Q: The target is an anti-sigma factor antagonist from Bacillales, with this sequence: MNIQVEEIGGVTIIPLEGRLDGNNAGVAEGVFLGLFAEGKGTFVFDFSELQYISSAGLRVVLVAAKKLRASKGRMICANLAEQVYDVFEMSGFTSILEIAGTKEEALAKLQAGA

The starting design is a 66-residue minibinder: MNIMERGFLRFLARKTRSLADAARRGDFKRAEEYAEQIVRQSKLFEIIKELFKDPYDQRFMEEFAQ

Co-folded model of the target and the binder:
Amino acid sequence: MNIQVEEIGGVTIIPLEGRLDGNNAGVAEGVFLGLFAEGKGTFVFDFSELQYISSAGLRVVLVAAKKLRASKGRMICANLAEQVYDVFEMSGFTSILEIAGTKEEALAKLQAGA
Amino acid sequence: MNIMERGFLRFLARKTRSLADAARRGDFKRAEEYAEQIVRQSKLFEIIKELFKDPYDQRFMEEFAQ
């Protein structure tokens, strides 16, 4: 999994693609942790190209949520396919994470709430 | 009920409403698709429960939720 991080207006965008599972969850976690260590505090996880997420993938998202809450940062998950949203809902993540329909909506929320 | 059990019930309620609404308007192909989603995703719930059995992770999520 190659992750092409974007920066837009103080927001760090991490695009996810294909499958987020045990084979690549560590790569995604490492990218987030590296950016977090650099001082990035406002993130969009862009799911527009992601079709599947496993427990390992859900754990990466949970790690990010924990780190950002502790540091008073923020994250929004955007562009969830229906089957990925179902997994988030069943896991309870829709109760603890901000979710937006599109990346553009997520950016607007983060820039308005700054 | 824990946050995951509540999430599963929200999923069921939402999909069941979508199914009923589709059936009421005569869109039975769409209704069948929702029924298939319910069966498939309900099987996934048991797998997801195993993945988040750590009480610390469950407690973290409960503290976030309203």

Where do the two meet?

A: The site is mostly helical. The target offers a nonpolar patch made of Leu58, Leu62, Met90, Phe93 and Ile96, an acidic stretch with Glu82, Asp86 and Glu89, and a basic one with Arg59, Lys66 and Arg69. The binder's first helix faces the acidic stretch, its second lies against the nonpolar patch, and its third reaches the basic residues. All structures and effects on binding described here are computed rather than measured.

Q: In the first trial, could changing the binder's isoleucine 3 to methionine and arginine 10 to phenylalanine boost its affinity?

A: No, predicted binding falls sharply, and the starting design stays. Ile3 only grazes the target's Gly92, Ser95 and Ile96, while Arg10 rests against target Glu89 and hydrogen-bonds to Ser95. Phenylalanine's side chain cannot make that bond, but the variant has no reliable modelled pose, and either change could be responsible.

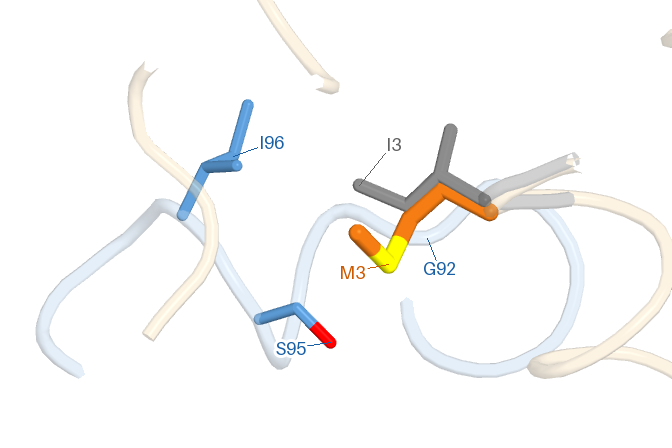
Binder isoleucine 3 to methionine, with the old side chain in gray, the new one in orange, and target Gly92, Ser95 and Ile96 in blue. Only one of the repeated predictions is pictured each time, with dashes for its possible hydrogen bonds; the text goes by what most predictions agree on, which may be fewer bonds.

Q: Does changing glycine 7 to valine and phenylalanine 64 to isoleucine make this a weaker binder?

A: Yes, it is predicted to be far weaker, so neither is kept. Gly7 sits lightly against the target's Glu89 and Met90, and Phe64, in the third helix, lies on target Arg69 and Ile96. Both replacements branch close to the backbone, which helices tend to dislike, but with no trustworthy placement of the variant that explanation is a guess.

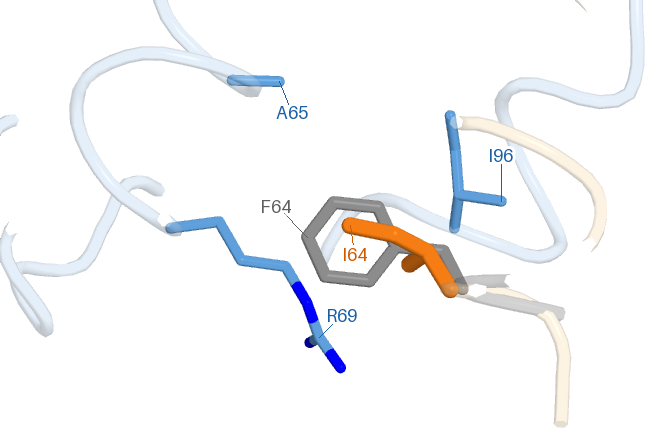
Binder phenylalanine 64 to isoleucine, with target Ala65, Arg69 and Ile96.

Q: Suppose I say that phenylalanine 64 to methionine would impair recognition of the target. True?

A: Not true; recognition is expected to improve, and this becomes the best design so far. Met64 keeps the ring's partners, target Arg69 and Ile96, and its flexible chain may fit them more comfortably. Elsewhere, the binder's Gln41 loses its hydrogen bond to target Asp86, so the contacts alone do not explain the gain.

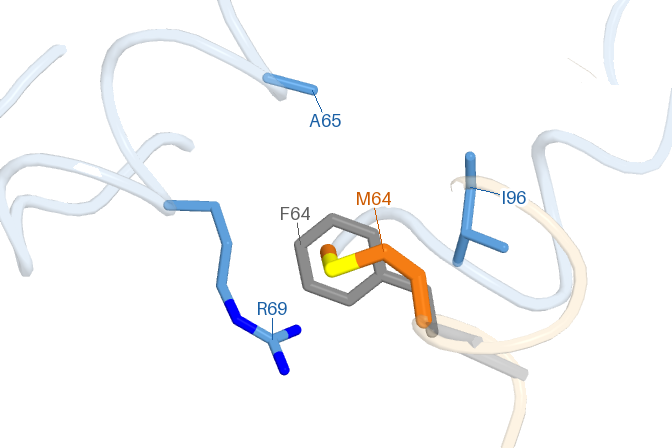
Binder phenylalanine 64 to methionine, with target Ala65, Arg69 and Ile96.

Q: After changing phenylalanine 45 to tyrosine and aspartate 57 to histidine, does the binder hold the target more or less tightly?

A: Much less tightly, by prediction, and both are dropped. Either ring at position 45 just brushes the target's Met90. In the third helix, His57 still touches target Leu62 but lacks aspartate's salt bridge to Lys66, and the binder's Ile48 comes away from target Ser91. The lost bridge may matter, though this trial cannot separate the changes.

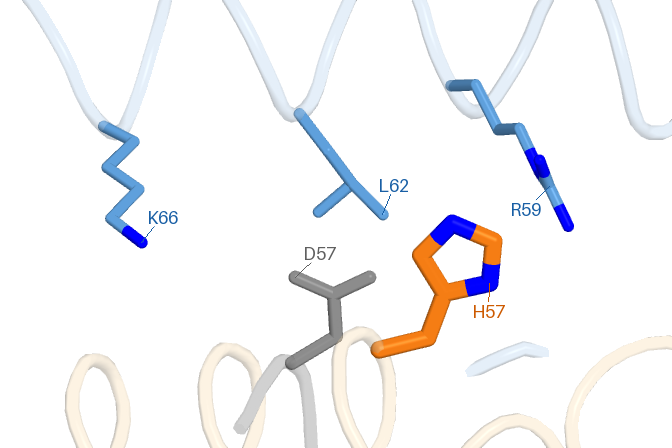
Binder aspartate 57 to histidine, with target Arg59, Leu62 and Lys66.

Q: True or false: a variant changing aspartate 57 to phenylalanine binds about as well as the best design so far?

A: False; its computed binding is far worse, so Asp57 stays. Phenylalanine might cover the target's Leu62 as aspartate does, but it cannot pair with Lys66. This version of the binder may depend on that pairing, although the variant's pose is too uncertain to tell.

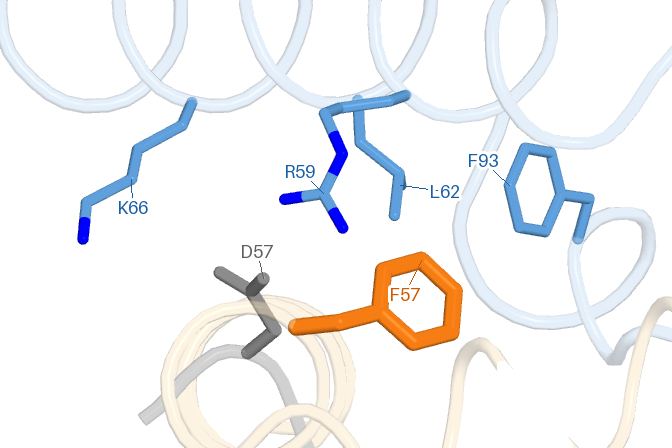
Binder aspartate 57 to phenylalanine, with target Arg59, Leu62, Lys66 and Phe93.

Q: What is the effect of phenylalanine 11 to tyrosine together with phenylalanine 52 to tyrosine?

A: Negative, in the prediction, and both phenylalanines remain. Tyr11 meets the same target residues as Phe11, namely Asp86, Glu89 and Met90. In the second helix, Tyr52 trades packing against target Ser91 for a hydrogen bond to its backbone. Burying a hydroxyl means stripping water from it, and the new bond may not repay that cost.

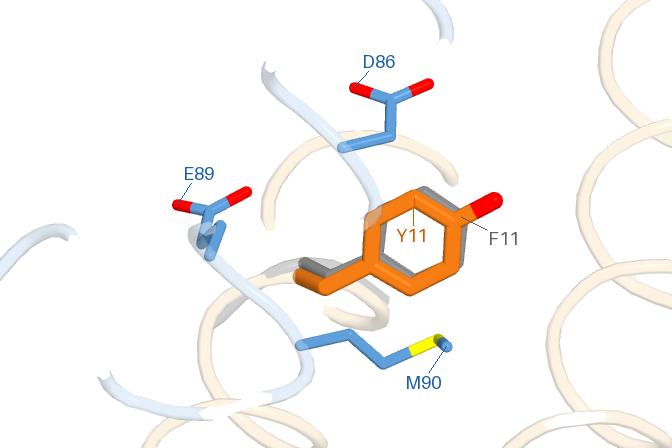
Binder phenylalanine 11 to tyrosine, with target Asp86, Glu89 and Met90.

Q: Could phenylalanine 8 to valine strengthen binding?

A: No, it is expected to reduce binding and is set aside. Both side chains reach from the first helix to the target's Met90, but the smaller valine probably covers it less well. New contacts from binder Ile3 to target Gly92 and from binder Ile47 to target Ser55 apparently do not compensate.

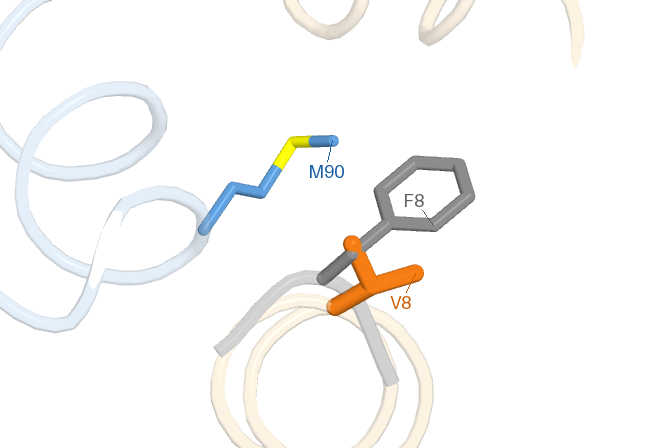
Binder phenylalanine 8 to valine, with target Met90.

Q: Does changing the binder's alanine 65 to leucine weaken its hold?

A: Yes, modelled binding is weaker, so alanine stays. Near the end of the third helix, it hardly reaches the target's Ser95 and Ile96, whereas leucine settles against both. The added contact brings no benefit, and the reason for the loss is unclear.

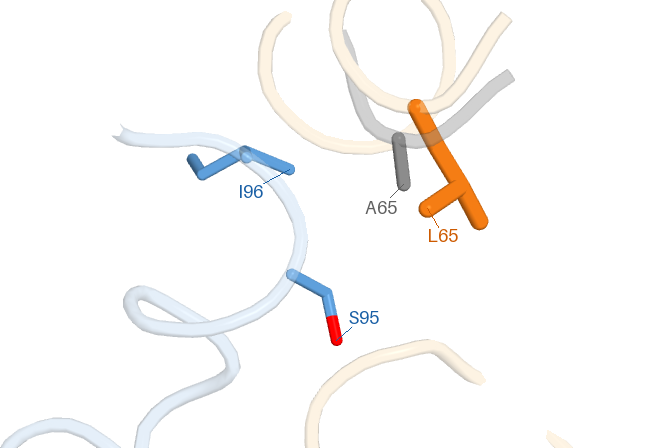
Binder alanine 65 to leucine, with target Ser95 and Ile96.

Q: Methionine 61 to phenylalanine would impair recognition. Is that true?

A: True, predicted recognition is greatly impaired, and Met61 is retained. From the third helix, methionine fits among the target's Leu62, Gly92, Phe93 and Ile96. Phenylalanine keeps the nonpolar side-chain partners but loses Gly92. This spot seems to suit a chain that can bend better than a broad, rigid ring.

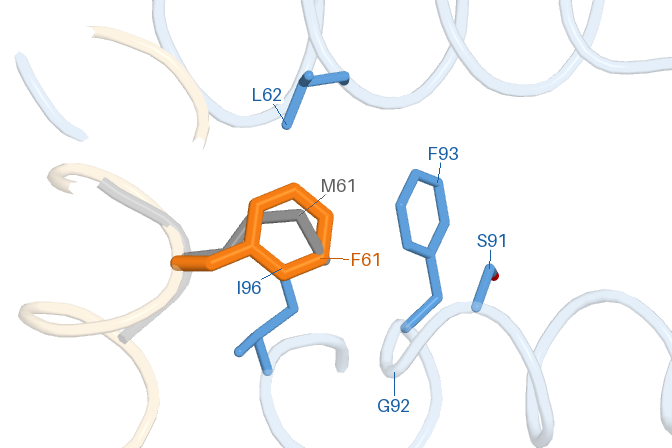
Binder methionine 61 to phenylalanine, with target Leu62, Ser91, Gly92, Phe93 and Ile96.

Q: After arginine 14 to lysine, is binding tighter or looser?

A: Looser, the prediction suggests, so Arg14 stays. Lysine preserves the salt bridges to the target's Asp86 and Glu89 but gives up arginine's contact with Tyr85, and binder Arg10 loses its hydrogen bond to target Ser95. Charge alone seems insufficient here; arginine's reach and flat tip may also count.

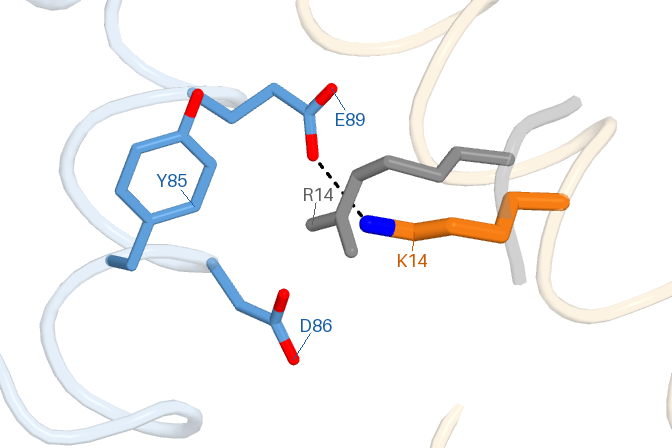
Binder arginine 14 to lysine, with target Tyr85, Asp86 and Glu89.

Q: Here is a claim: leucine 51 to glutamate leaves binding about equal to that of the best design so far. True or false?

A: False; the variant is predicted to bind far better and becomes the best design so far. Leu51, in the second helix, lies against the target's Leu58, Arg59 and Phe93. Glu51 instead touches Ser55 and engages Arg59 through both a salt bridge and a backbone hydrogen bond. Giving that positive charge a partner plausibly drives the gain. Elsewhere, binder Phe8 swaps its packing against target Met90 for a hydrogen bond between their backbones, and binder Met61 leaves target Gly92.

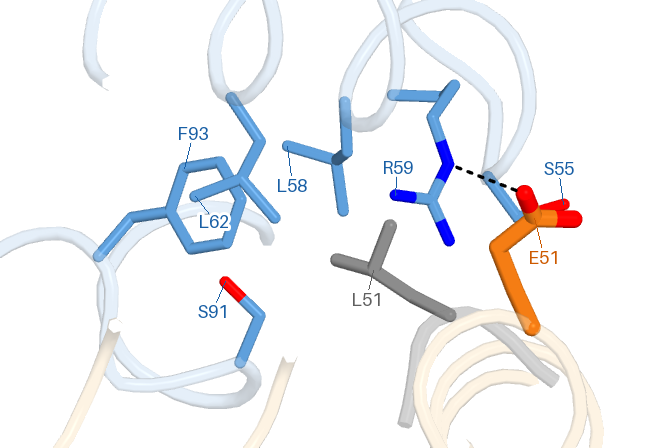
Binder leucine 51 to glutamate, with target Ser55, Leu58, Arg59, Leu62, Ser91 and Phe93.

Q: What is the effect of glutamine 41 to methionine with aspartate 57 to glutamate?

A: Neutral, as computed, and the pair is not carried forward. Gln41 touches the target's Met90, and Met41 adds Asp86 and Val87. Glu57 keeps aspartate's salt bridges, now to both target Arg59 and Lys66, while leaning on Lys66 instead of Leu62. Binder Phe60 loses contact with target Ala65. The changes may each be harmless, or they may cancel.

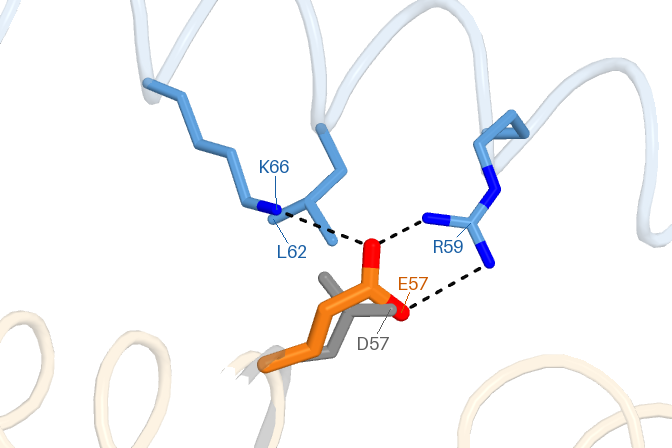
Binder aspartate 57 to glutamate, with target Arg59, Leu62 and Lys66.

Q: Could isoleucine 3 to threonine and glutamine 37 to tyrosine boost affinity?

A: Yes, predicted affinity rises, and both join the best design so far. Thr3 sits against the target's loop residue Gly92, which Ile3 only skims. In the second helix, Gln37 scarcely reaches target Asp86, whereas the longer Tyr37 lies against it and forms a hydrogen bond. Binder Arg14 loses its contact with target Tyr85. Either change could supply the improvement.

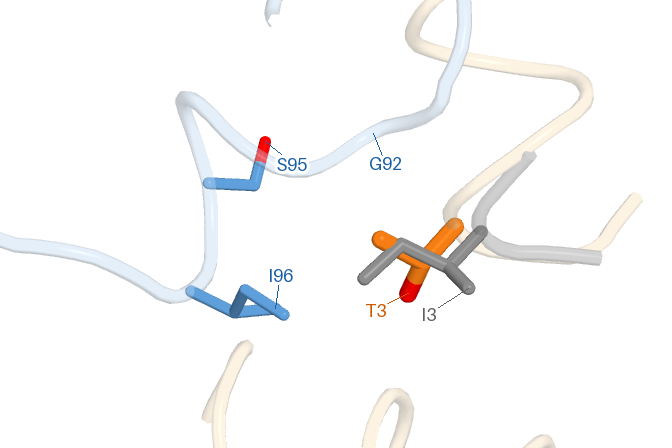
Binder isoleucine 3 to threonine, with target Gly92, Ser95 and Ile96.

Q: Does aspartate 57 to tryptophan make this a weaker binder?

A: No, modelled binding is about unchanged, and Asp57 is kept. Tryptophan gives up the salt bridges to the target's Arg59 and Lys66 but spreads across Leu62, Val63 and Lys66. Binder Glu51 gains a hydrogen bond to target Ser55, and binder Met61 reaches target Leu62. Packing may thus replace charge pairing. The contrast with phenylalanine could reflect tryptophan's larger surface, or the fact that Glu51 now holds Arg59.

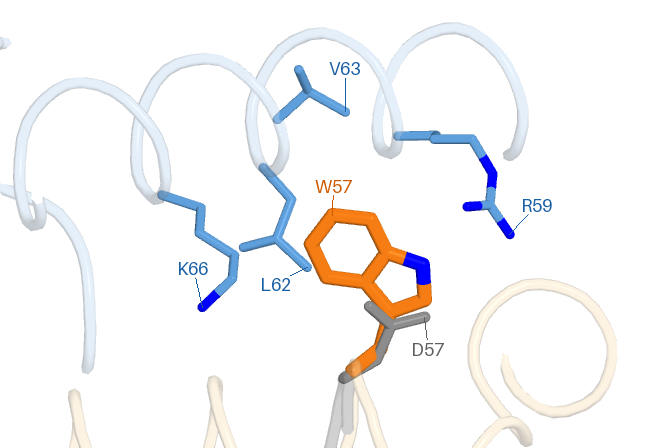
Binder aspartate 57 to tryptophan, with target Arg59, Leu62, Val63 and Lys66.

Q: Changing the binder's isoleucine 47 to threonine and alanine 65 to leucine would impair recognition. True?

A: True, recognition is expected to suffer, and neither is adopted. Position 47 only brushes the target's Ser55 with either side chain. Leu65 again presses on target Ser95 and Ile96, and binder Phe8 regains packing against target Met90. Leucine is the likelier cause, since it also lowers predicted binding on its own in the earlier trial.

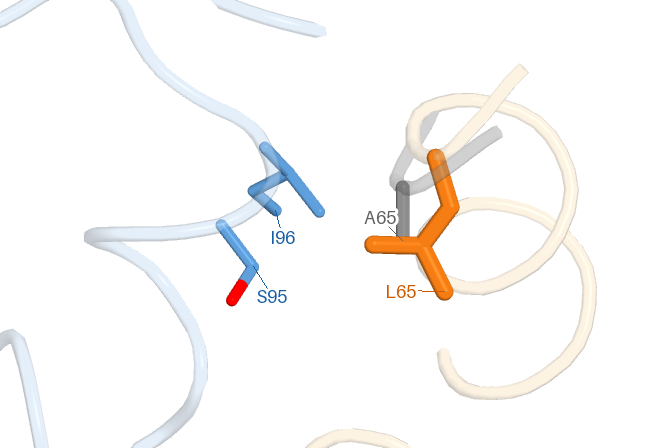
Binder alanine 65 to leucine, with target Ser95 and Ile96.

Q: After serine 42 to threonine, does the binder grip more or less firmly?

A: Apparently neither; computed binding stays level, and Ser42 remains. Neither side chain at this second-helix position makes lasting contact with the target, which probably explains why an extra methyl group matters little. Binder Met61 does pick up target Gly92, without evident benefit.

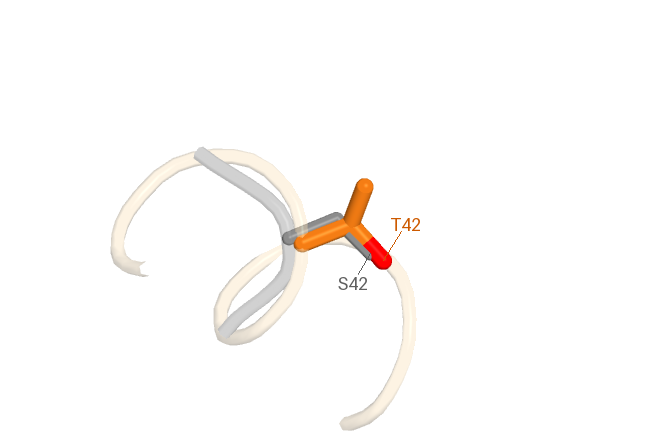
Binder serine 42 to threonine, with no target residue near enough to be drawn.

Q: True or false: the glycine 7 to phenylalanine variant and the best design so far bind about equally?

A: False; the variant is predicted to bind far worse and is discarded. Glycine lies lightly against the target's Glu89, Met90 and Gly92. The ring reaches Gly92 and Ser95, but binder Thr3 loses Gly92, and binder Arg10 and Phe11 both stop packing against Glu89. Added packing of binder Phe8 on target Met90 and binder Ile48 on target Ser55 does not make up for it. Bulk here probably displaces the first helix, which would also fit the trial containing Val7.

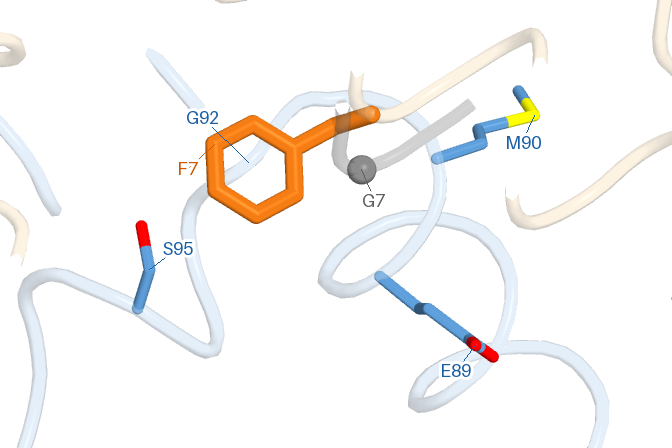
Binder glycine 7 to phenylalanine, with target Glu89, Met90, Gly92 and Ser95.

Q: What is the effect of arginine 10 to lysine with phenylalanine 52 to aspartate?

A: Negative, and strongly so in the prediction; neither is kept. Lys10 stays on the target's Glu89 but lacks the hydrogen bond to Ser95. Phe52 by now nestles among target Leu58, Arg59, Leu62 and Phe93, whereas Asp52 finds no stable partner. Among other shifts, binder Ile48 loses target Leu58 and Ser91, and binder Phe8 trades its backbone bond to target Met90 for packing. Removing the ring from the nonpolar patch looks costly, though its effect is not isolated.

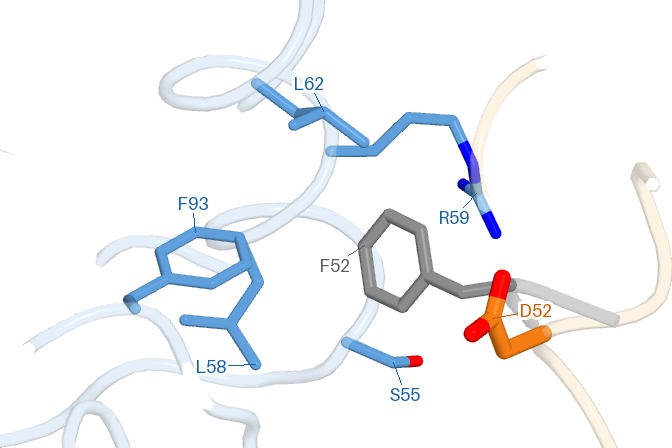
Binder phenylalanine 52 to aspartate, with target Ser55, Leu58, Arg59, Leu62 and Phe93.

Q: Which design comes out best overall?

A: The one combining isoleucine 3 to threonine, glutamine 37 to tyrosine, leucine 51 to glutamate and phenylalanine 64 to methionine. It is predicted to bind far better than the start, with a confidently modelled interface. Its sequence is: MNTMERGFLRFLARKTRSLADAARRGDFKRAEEYAEYIVRQSKLFEIIKEEFKDPYDQRFMEEMAQ

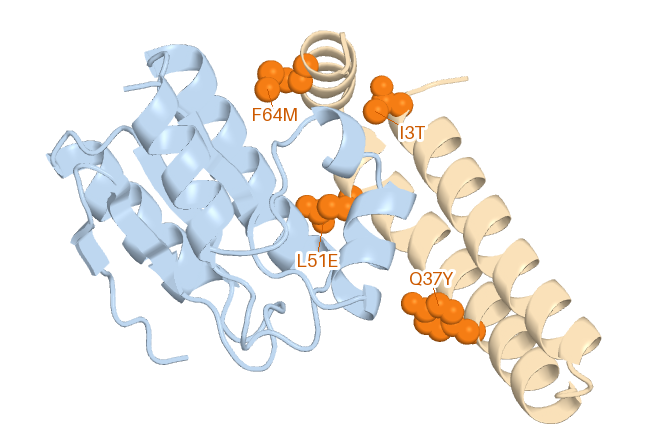
The whole final complex, with the target in pale blue, the binder in pale orange and the side chains that differ from the start as orange spheres.

Q: So what does this target want from a binder?

A: The predictions favor a nonpolar center flanked by complementary charges. In the center, the binder's Phe8 and Phe11 meet target Met90, while binder Ile48, Phe52 and Phe60 cover the surface around target Leu58, Leu62 and Phe93. At binder positions 61 and 64, beside target Ile96, flexible methionine is preferred to phenylalanine.

Opposite the target's acidic stretch, the favored binder carries Arg10, Arg14 and Lys15, with arginine preferred to lysine at 14. Binder Tyr37 on target Asp86 and binder Thr3 on target Gly92 are favored as a pair. On the basic side, the largest predicted gain comes from binder Glu51 pairing with target Arg59. Binder position 57 suits an acid, though tryptophan does about as well in a design that has Glu51.

The predictions argue against bulk at binder positions 7 and 65, valine at 8 and phenylalanine at 61, and against phenylalanine at 57 at least when Glu51 is absent. Replacing Arg10 or Phe52 also looks risky, although that evidence comes only from paired changes.